Biochemist: The target is a phage tail fibre assembly protein from Enterobacterales: MNKIYFSQDPVGFYIEGVSAVPSNAIEVSADIYNEFAGVAWPDGKVLGADDSGYPTWIDAPPPSHDELIAQAEAEKQRLIDETNVWINGQQWPSKLALGRLSEDEKAQFNEWLDYLDAVSAVDTSTAPDIEWPTPPEQPAS

The starting antibody Fv, numbered sequentially along each chain, is: VH: QVQLQESGPGLVKPSQTLSLTCSFSGFSLSEFGRGVGWIRQPSGKGLEWLAHIWWDGDTNYNPSLKSRLTISKDTSKNQVSLKITSVTAADTAVYFCARTRGPFSKLDSWGQGTLVTVSS VL: DIQMTQSTSSLSASVGDRVTITCRASQSVSYRLNWYQQKPGKAVKLLIEWGKKLGSGVPSRFSGSGSGTDYTLTISSLQQEDFATYFCQQSYSYPYTFGQGTKLEIK

Folding the sequences together gives this model.
């Protein structure tokens, strides 16, 4: 088996003959490698190094306020996009234009447009303290 | 109104292909936003999502099994099929199909499940 | 993959108790969090969608709360028919993943 190395900078595992091993890397056993590689990270943790340079889970640094705002803007855009896909998939705009929209469909369309307006109006500068609007009820069938 | 029912072989030998069928009523995969997914549960264990197929034919697979899975649909028959190739004892489980209704995906109606045992 | 963790695998309670079941995601799932009830011999039932929205026909004693990575299912006054296994599941990104389940047993 190829030797396995762990580096604290750049943080990660390196396999001899597969990738360039940083000069500060230390050799680790396959058991240590398997403990961390390819597994889900514990909540709030990232891969780091202990005082001896061996892999351990360390606390994730908190995101900056700008990063939290960017995450909130991305979520806002995702909700807008998904809502528009749903509205257009129902063919509500086309049915309205052709006079084929029933009263029940008109009410649903208005509810989803109200939802779209509410999401669009979310102030992301208050991240992470954002209460996202709840989507409208969908018919059970 | 919405009902789903799984059918399968019950017993499959190792290395063979497992074929499952989901027959459903009360909705159609011609309807926008509808999907059918497959979930399995080995005895005494948790649930594992396997695959989905959507009204427009788009498919999604669990990456850990992707090379072995094929999901397909027959919209006119209200059926969805799942094939798992090269089965082993690890594929022994109860297999469920379930409807997803968009947006924001949820498994809102499930079949009762069918047991598949992989044994020599 | 987003890992879903239910820290309690088994929980004992009496009829009438208030019960909470927790679920933690390895990253934010932004309310794309569903709760399911599984009983032997019955189809799995959707209880909660969007982290807090009751599924069709679900009794009001069930409620969901939480945001981001941490979600909770609450049963306000436990009934005999509520003894079951409860799973959380994220639908934020593929592969959809489930918590390992919490079995609720009669005390």
């Amino acid at each position: 088996m190829n030797k396995i190395y762990f580096s604290q900078d750049p943080v990660g595992f390196y396999i001899e003959g597969v990738s360039a091993v940083p000069s500060n890397a230390i050799e680790v056993s396959a058991d240590i490698y398997n403990e961390f590689a390819g597994v889900a990270w514990p909540d709030g943790k990232v891969l780091g190094a202990d005082d001896s340079g061996y892999p351990t889970w360390i606390d994730a640094p908190p995101p900056s306020h700008d990063e939290l705002i960017a995450q909130a803007e991305a979520e806002k855009q995702r909700l807008i996009d998904e809502t528009n896909v749903w509205i257009n998939g129902q063919q509500w705009p086309s049915k309205l234009a052709l006079g084929r929209l029933s009263e029940d469909e008109k009410a649903q369309f208005n509810e989803w447009l109200d939802y779209l307006d509410a999401v669009s109006a979310v102030d992301t500068s208050t991240a992470p303290d954002i209460e996202w609007p709840t989507p409208p009820e969908q018919p059970a069938s | 109104q919405v009902q789903l029912q799984e059918s399968g072989p019950g017993l499959v030998k190792p290395s063979q292909t497992l074929s499952l069928t989901c027959s459903f009523s009360g909705f159609s995969l011609s309807e926008f936003g509808r999907g059918v997914g497959w979930i399995r549960q080995p005895s005494g264990k948790g649930l594992e999502w396997l695959a989905h197929i959507w009204w427009d034919g788009d498919t999604n697979y669990n990456p850990s099994l992707k090379s072995r899975l094929t999901i397909s649909k027959d919209t006119s028959k209200n059926q969805v099929s799942l094939k798992i190739t090269s089965v082993t004892a690890a594929d022994t489980a109860v297999y469920f199909c379930a409807r997803t209704r968009g947006p924001f995906s949820k498994l809102d109606s499930w079949g009762q499940g069918t047991l598949v045992t992989v044994s020599s | 993959d987003i890992q879903m963790t239910q820290s309690t695998s088994s929980l004992s309670a009496s009829v009438g108790d208030r019960v909470t079941i927790t679920c933690r995601a390895s990253q934010s799932v932004s309310y794309r969090l569903n709760w399911y009830q599984q009983k032997p011999g019955k189809a799995v039932k959707l209880l909660i969608e969007w982290g807090k929205k009751l599924g069709s026909g679900v009794p009001s004693r069930f409620s969901g709360s939480g945001s981001g990575t941490d979600y909770t299912l609450t049963i306000s006054s436990l009934q005999q028919e509520d003894f079951a296994t409860y799973f959380c599941q994220q639908s934020y990104s593929y592969p959809y993943t489930f918590g390992q389940g919490t079995k609720l047993e009669i005390k």

Structural biologist: The structures and binding effects here are all computed, so read each as a prediction rather than a measurement.

Biochemist: Explain what heavy-chain R34M does to binding.

Structural biologist: It enhances predicted binding, and this becomes the working design. The CDR-H1 arginine hydrogen-bonds to the backbone of target S141, whereas methionine makes no lasting contact with the target. The contacts don't explain the gain.

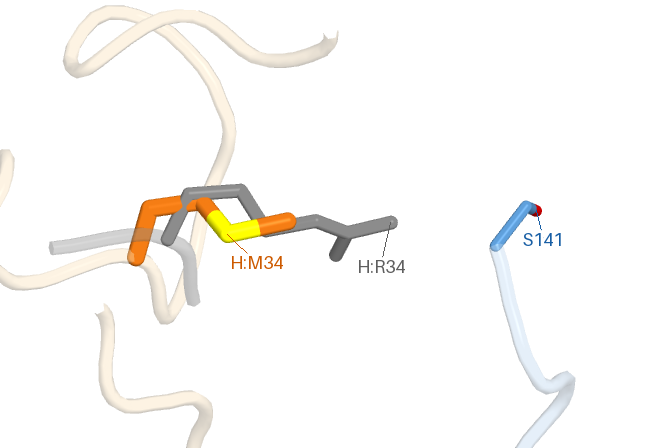
Heavy-chain R34M beside target S141, with the old side chain gray, the new one orange and the target blue. Throughout, dashed lines are the polar contacts of just the one model drawn; the description keeps to bonds found in a majority of the models.

Biochemist: Is binding stronger or weaker with heavy-chain F104R?

Structural biologist: Much weaker, as modelled, so phenylalanine stays. Its ring reaches from CDR-H3 to lie against target L79, E82, W112 and P135. The arginine design cannot be placed reliably on the target, perhaps because this largely nonpolar patch accommodates a charge poorly.

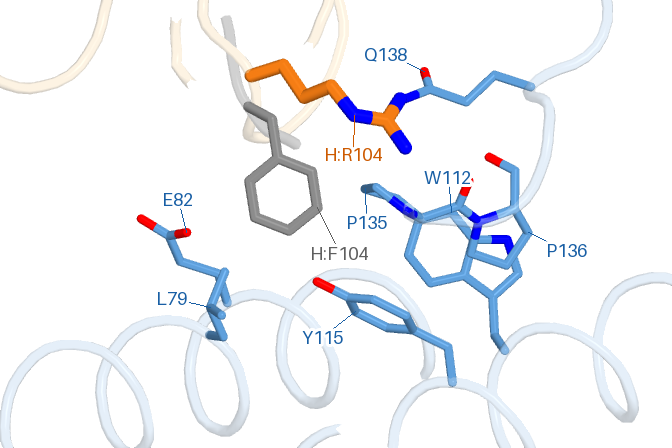
Heavy-chain F104R laid onto the earlier design's pose, with target L79, E82, W112, Y115, P135, P136 and Q138.

Biochemist: Is light-chain K52T better, worse or the same as the working design?

Structural biologist: Far worse in the prediction, so it is dropped. The CDR-L2 lysine only grazes target E131 and T134, yet with threonine the binding arrangement becomes uncertain. Lost attraction to E131 may contribute, though such faint contacts hardly explain so large a fall.

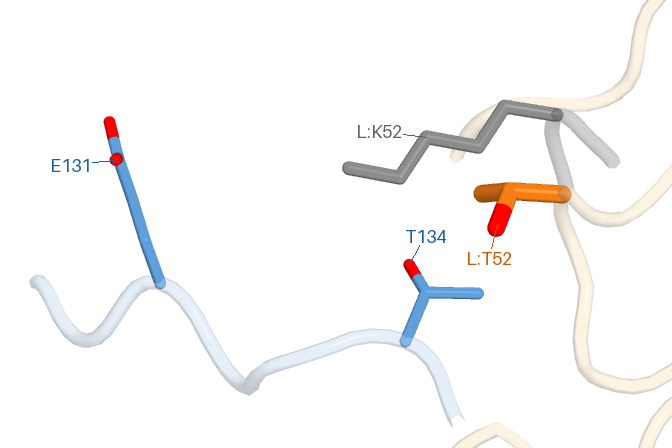
Light-chain K52T with target E131 and T134.

Biochemist: Describe the change in predicted affinity from light-chain Y31Q.

Structural biologist: Predicted affinity rises sharply, and the edit joins the working design. The CDR-L1 tyrosine rests against target W132. Glutamine keeps that contact and adds a hydrogen bond to the W132 backbone, suggesting that its amide suits this loop's accessible main chain. Hydrogen bonds also appear between the heavy-chain G102 backbone and target Q138, and between light-chain W50 and the target P133 backbone.

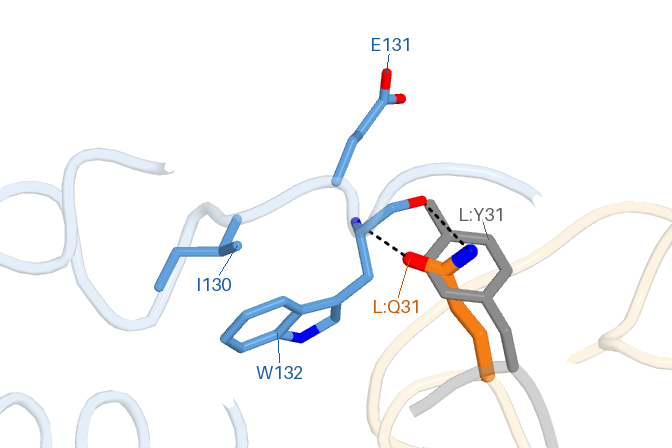
Light-chain Y31Q with target I130, E131 and W132.

Biochemist: Tell me whether heavy-chain G102F helps or compromises binding.

Structural biologist: It strengthens predicted binding and is carried forward. This CDR-H3 position keeps its backbone hydrogen bond to target Q138, while the new ring lies against E82, V85 and W86 on a target helix. Covering that surface probably outweighs the contacts its neighbours lose: heavy-chain P103 with target W112, and heavy-chain F104 with target E82 and Y115. Elsewhere, the heavy-chain G26 backbone gains a hydrogen bond to target S141, and light-chain Q31 and Y92 settle against target E131 and R78, respectively.

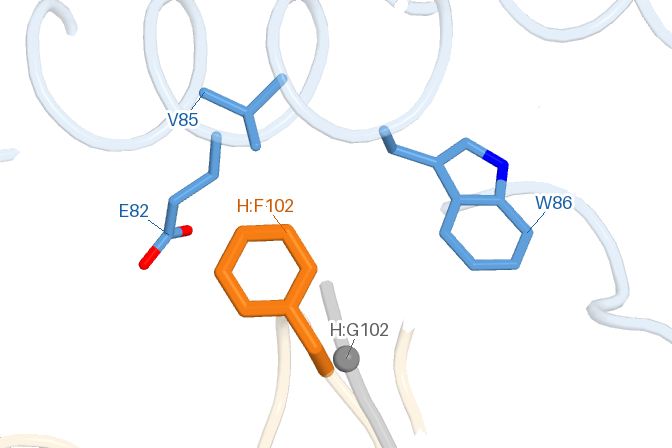
Heavy-chain G102F with target E82, V85 and W86.

Biochemist: What does light-chain K53R do to binding?

Structural biologist: It leaves predicted binding about unchanged, and lysine stays. Either residue at this CDR-L2 position hydrogen-bonds to the backbone of target P135 and P136 and lies against E137, so both long, positive side chains seem to serve. The heavy-chain G26 bond to target S141 disappears without evident cost.

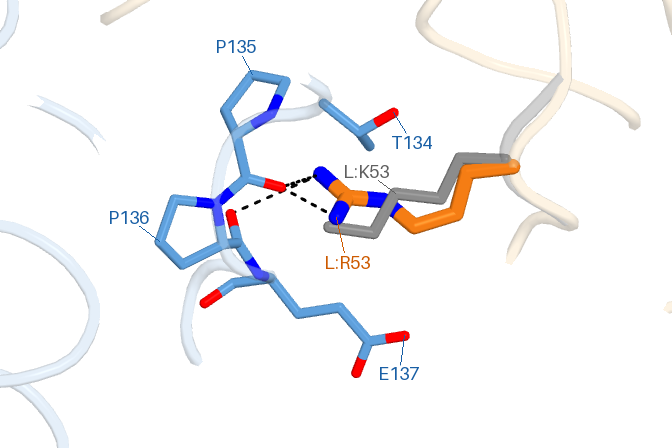
Light-chain K53R with target T134, P135, P136 and E137.

Biochemist: Pick the word for binding with heavy-chain P103G: stronger or weaker?

Structural biologist: Weaker, by a wide predicted margin, so proline stays. It sits against target E82, which glycine scarcely reaches. Light-chain Y92 also loses its packing against target R78, and new contacts from heavy-chain E31 to target S141 and heavy-chain R101 to target Q138 don't compensate. Glycine may loosen a CDR-H3 shape that proline holds in place.

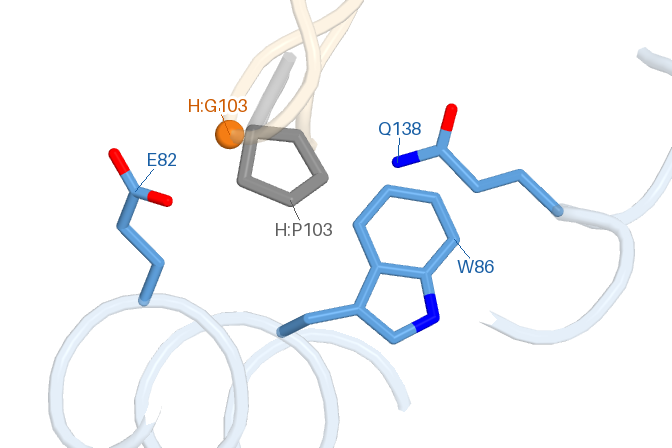
Heavy-chain P103G with target E82, W86 and Q138.

Biochemist: How does light-chain S30Y compare with the working design: better, worse or the same?

Structural biologist: About the same in the prediction, so it isn't adopted. Like serine, tyrosine touches target E75 from CDR-L1, and it also reaches W132. However, neighbouring light-chain Q31 loses its contacts with target E131 and W132, including the hydrogen bond, so the gain and losses may cancel.

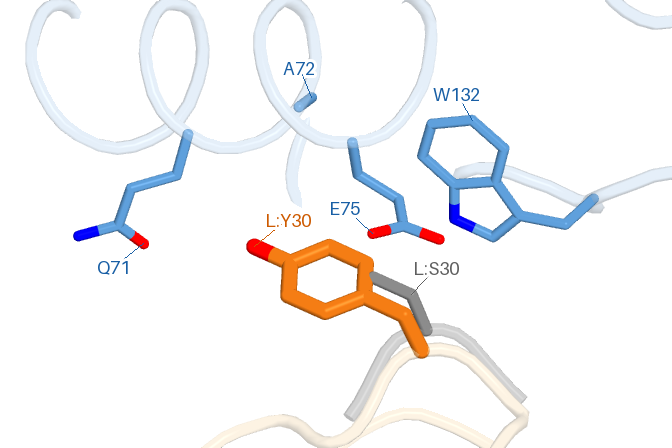
Light-chain S30Y with target Q71, A72, E75 and W132.

Biochemist: What happens to predicted affinity with light-chain K52Y?

Structural biologist: Predicted affinity falls steeply, and lysine stays. In the current working design, it forms a salt bridge with target E131. Tyrosine trades that for a hydrogen bond and packing with target T134, while heavy-chain F102 loses contact with target W86 and light-chain Q31 with target E131. Since threonine also fares badly here, the positive charge probably matters.

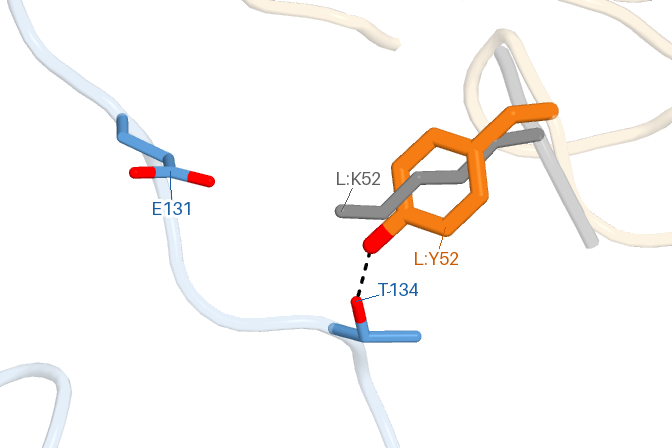
Light-chain K52Y with target E131 and T134.

Biochemist: Tell me whether heavy-chain K106T helps or compromises binding.

Structural biologist: Predicted binding is compromised, so the edit is left out. The CDR-H3 lysine only brushes target Q138, and threonine finds no steady partner. The cost may be indirect, since heavy-chain G26 loses its bond to target S141 and light-chain Y92 its packing against target R78.

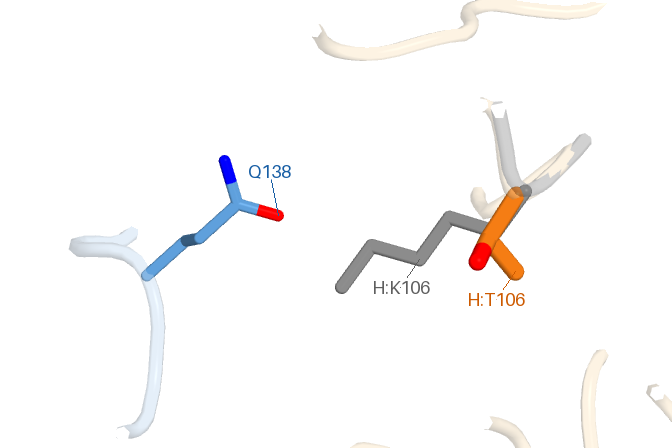
Heavy-chain K106T with target Q138.

Biochemist: Explain the effect of heavy-chain P103F on binding.

Structural biologist: It impairs predicted binding, and proline remains. Phenylalanine keeps the contact with target E82 and adds W112, Y115 and P135. But heavy-chain F102 comes away from target E82 and W86, and light-chain Q31 from target E131. With both glycine and phenylalanine worse, I infer that proline's constraint on the loop matters more than extra contact.

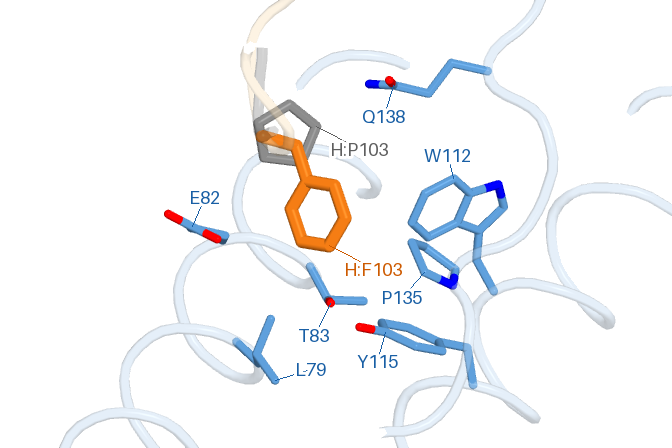
Heavy-chain P103F with target L79, E82, T83, W112, Y115, P135 and Q138.

Biochemist: Does light-chain R32K make binding stronger or weaker?

Structural biologist: Weaker, as computed, so arginine stays. From CDR-L1 it forms salt bridges with target E75 and E82 and lies against R78 despite their like charges. Lysine keeps the E75 bridge and remains near R78, but loses the E82 bridge and the R78 packing. Light-chain Y92 also stops packing against that arginine, while heavy-chain F104 and K106 gain contacts with target Y115 and Q138, respectively. Arginine's broad guanidinium group probably spans the two glutamates better than a single amine.

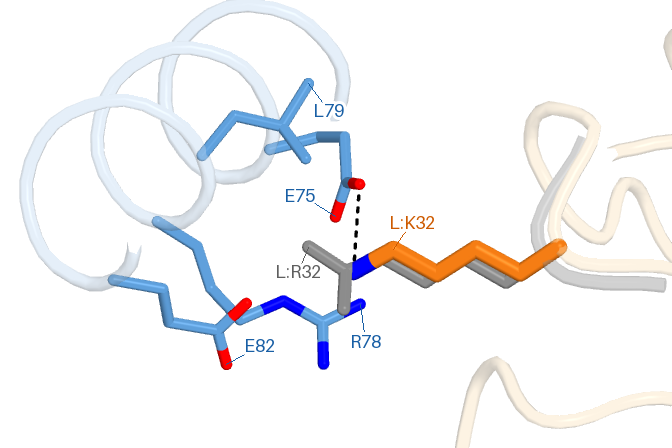
Light-chain R32K with target E75, R78, L79 and E82.

Biochemist: Is light-chain Y92K better, worse or the same for binding?

Structural biologist: It is predicted to be about the same, and tyrosine stays. This CDR-L3 position keeps its backbone hydrogen bond to target R78, while exchanging packing against R78 for a salt bridge with target E75. Heavy-chain G26 loses its bond to target S141. The changes appear to balance.

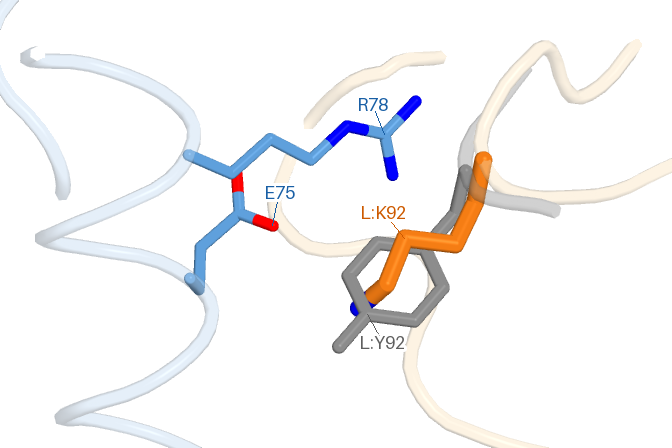
Light-chain Y92K with target E75 and R78.

Biochemist: Describe how predicted affinity responds to light-chain Y92H.

Structural biologist: Predicted affinity holds roughly steady, and the working design is unchanged. Histidine gives up tyrosine's packing against target R78 but still hydrogen-bonds to it through the backbone. Tyrosine, lysine and histidine all share that bond, which may explain the tolerance.

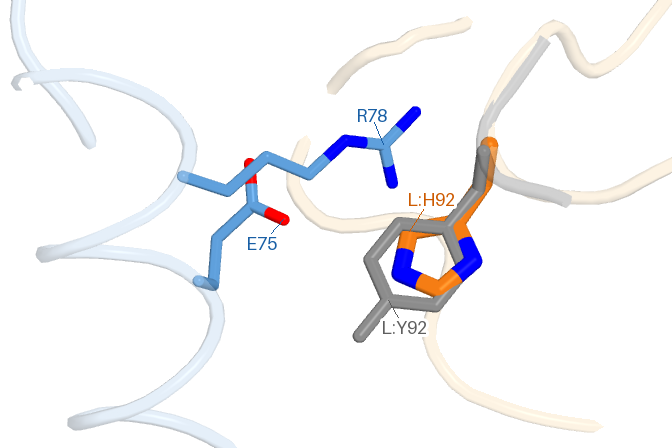
Light-chain Y92H with target E75 and R78.

Biochemist: Tell me whether light-chain R32G helps or compromises binding.

Structural biologist: Predicted binding is severely compromised, so arginine is retained. Glycine loses the salt bridges to target E75 and E82 and the packing against R78. Contacts also vanish between light-chain Y92 and target R78, light-chain Q31 and target E131, and heavy-chain G26 and target S141. Heavy-chain P103 gains contact with target W112, and heavy-chain F104 with target E82, without making up the loss. The order of arginine, then lysine, then glycine suggests that both charge and shape count.

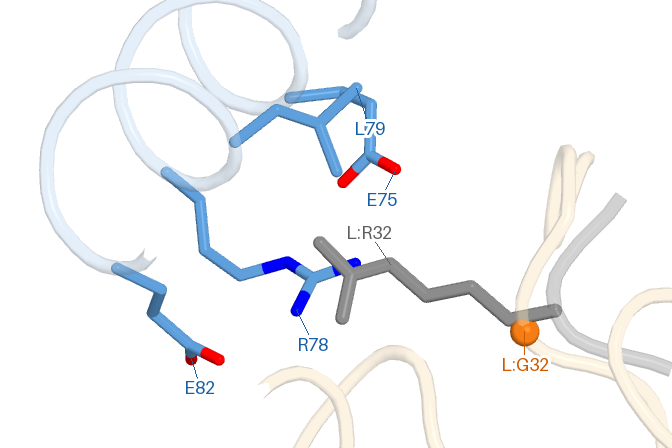
Light-chain R32G with target E75, R78, L79 and E82.

Biochemist: Which design ranks best overall?

Structural biologist: The one with heavy-chain R34M + heavy-chain G102F + light-chain Y31Q. It is predicted to bind far better than the start, with a confidently modelled interface. Its sequence is: VH: QVQLQESGPGLVKPSQTLSLTCSFSGFSLSEFGMGVGWIRQPSGKGLEWLAHIWWDGDTNYNPSLKSRLTISKDTSKNQVSLKITSVTAADTAVYFCARTRFPFSKLDSWGQGTLVTVSS VL: DIQMTQSTSSLSASVGDRVTITCRASQSVSQRLNWYQQKPGKAVKLLIEWGKKLGSGVPSRFSGSGSGTDYTLTISSLQQEDFATYFCQQSYSYPYTFGQGTKLEIK

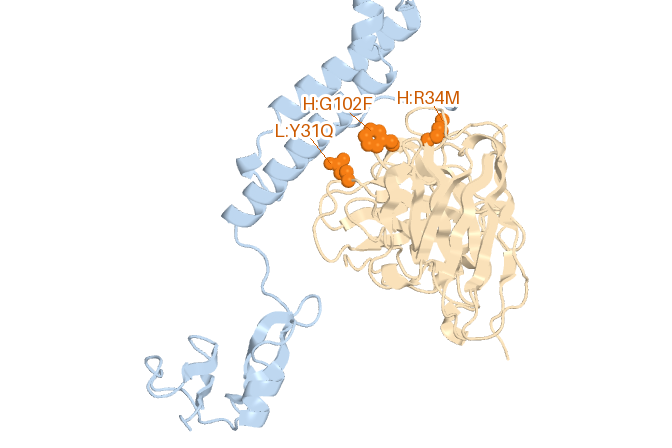
The whole final complex, with the target pale blue, the binder pale orange and the side chains that differ from the start as orange spheres.

Biochemist: What does this target want from a binder?

Structural biologist: Along the target helix, the predictions favor phenylalanines at heavy-chain 102 and 104, covering target L79, E82, V85 and W86, with proline between them. They also favor arginine at light-chain 32, bridging target E75 and E82.

Along the target loop, they favor glutamine at light-chain 31 for the target W132 backbone, lysine at light-chain 52 for target E131, and lysine or arginine at light-chain 53 for the backbone of target P135 and P136. Heavy-chain F32, R99 and R101 and light-chain W50 also carry contacts, though no edit tests them.

Methionine is preferred to arginine at heavy-chain 34, and lysine to threonine at heavy-chain 106, for less clear reasons. Light-chain 30 and 92 tolerate the alternatives tried. The predictions argue against removing the positive charge at light-chain 32 or 52, putting arginine at heavy-chain 104, or exchanging heavy-chain P103 for a flexible or bulky residue.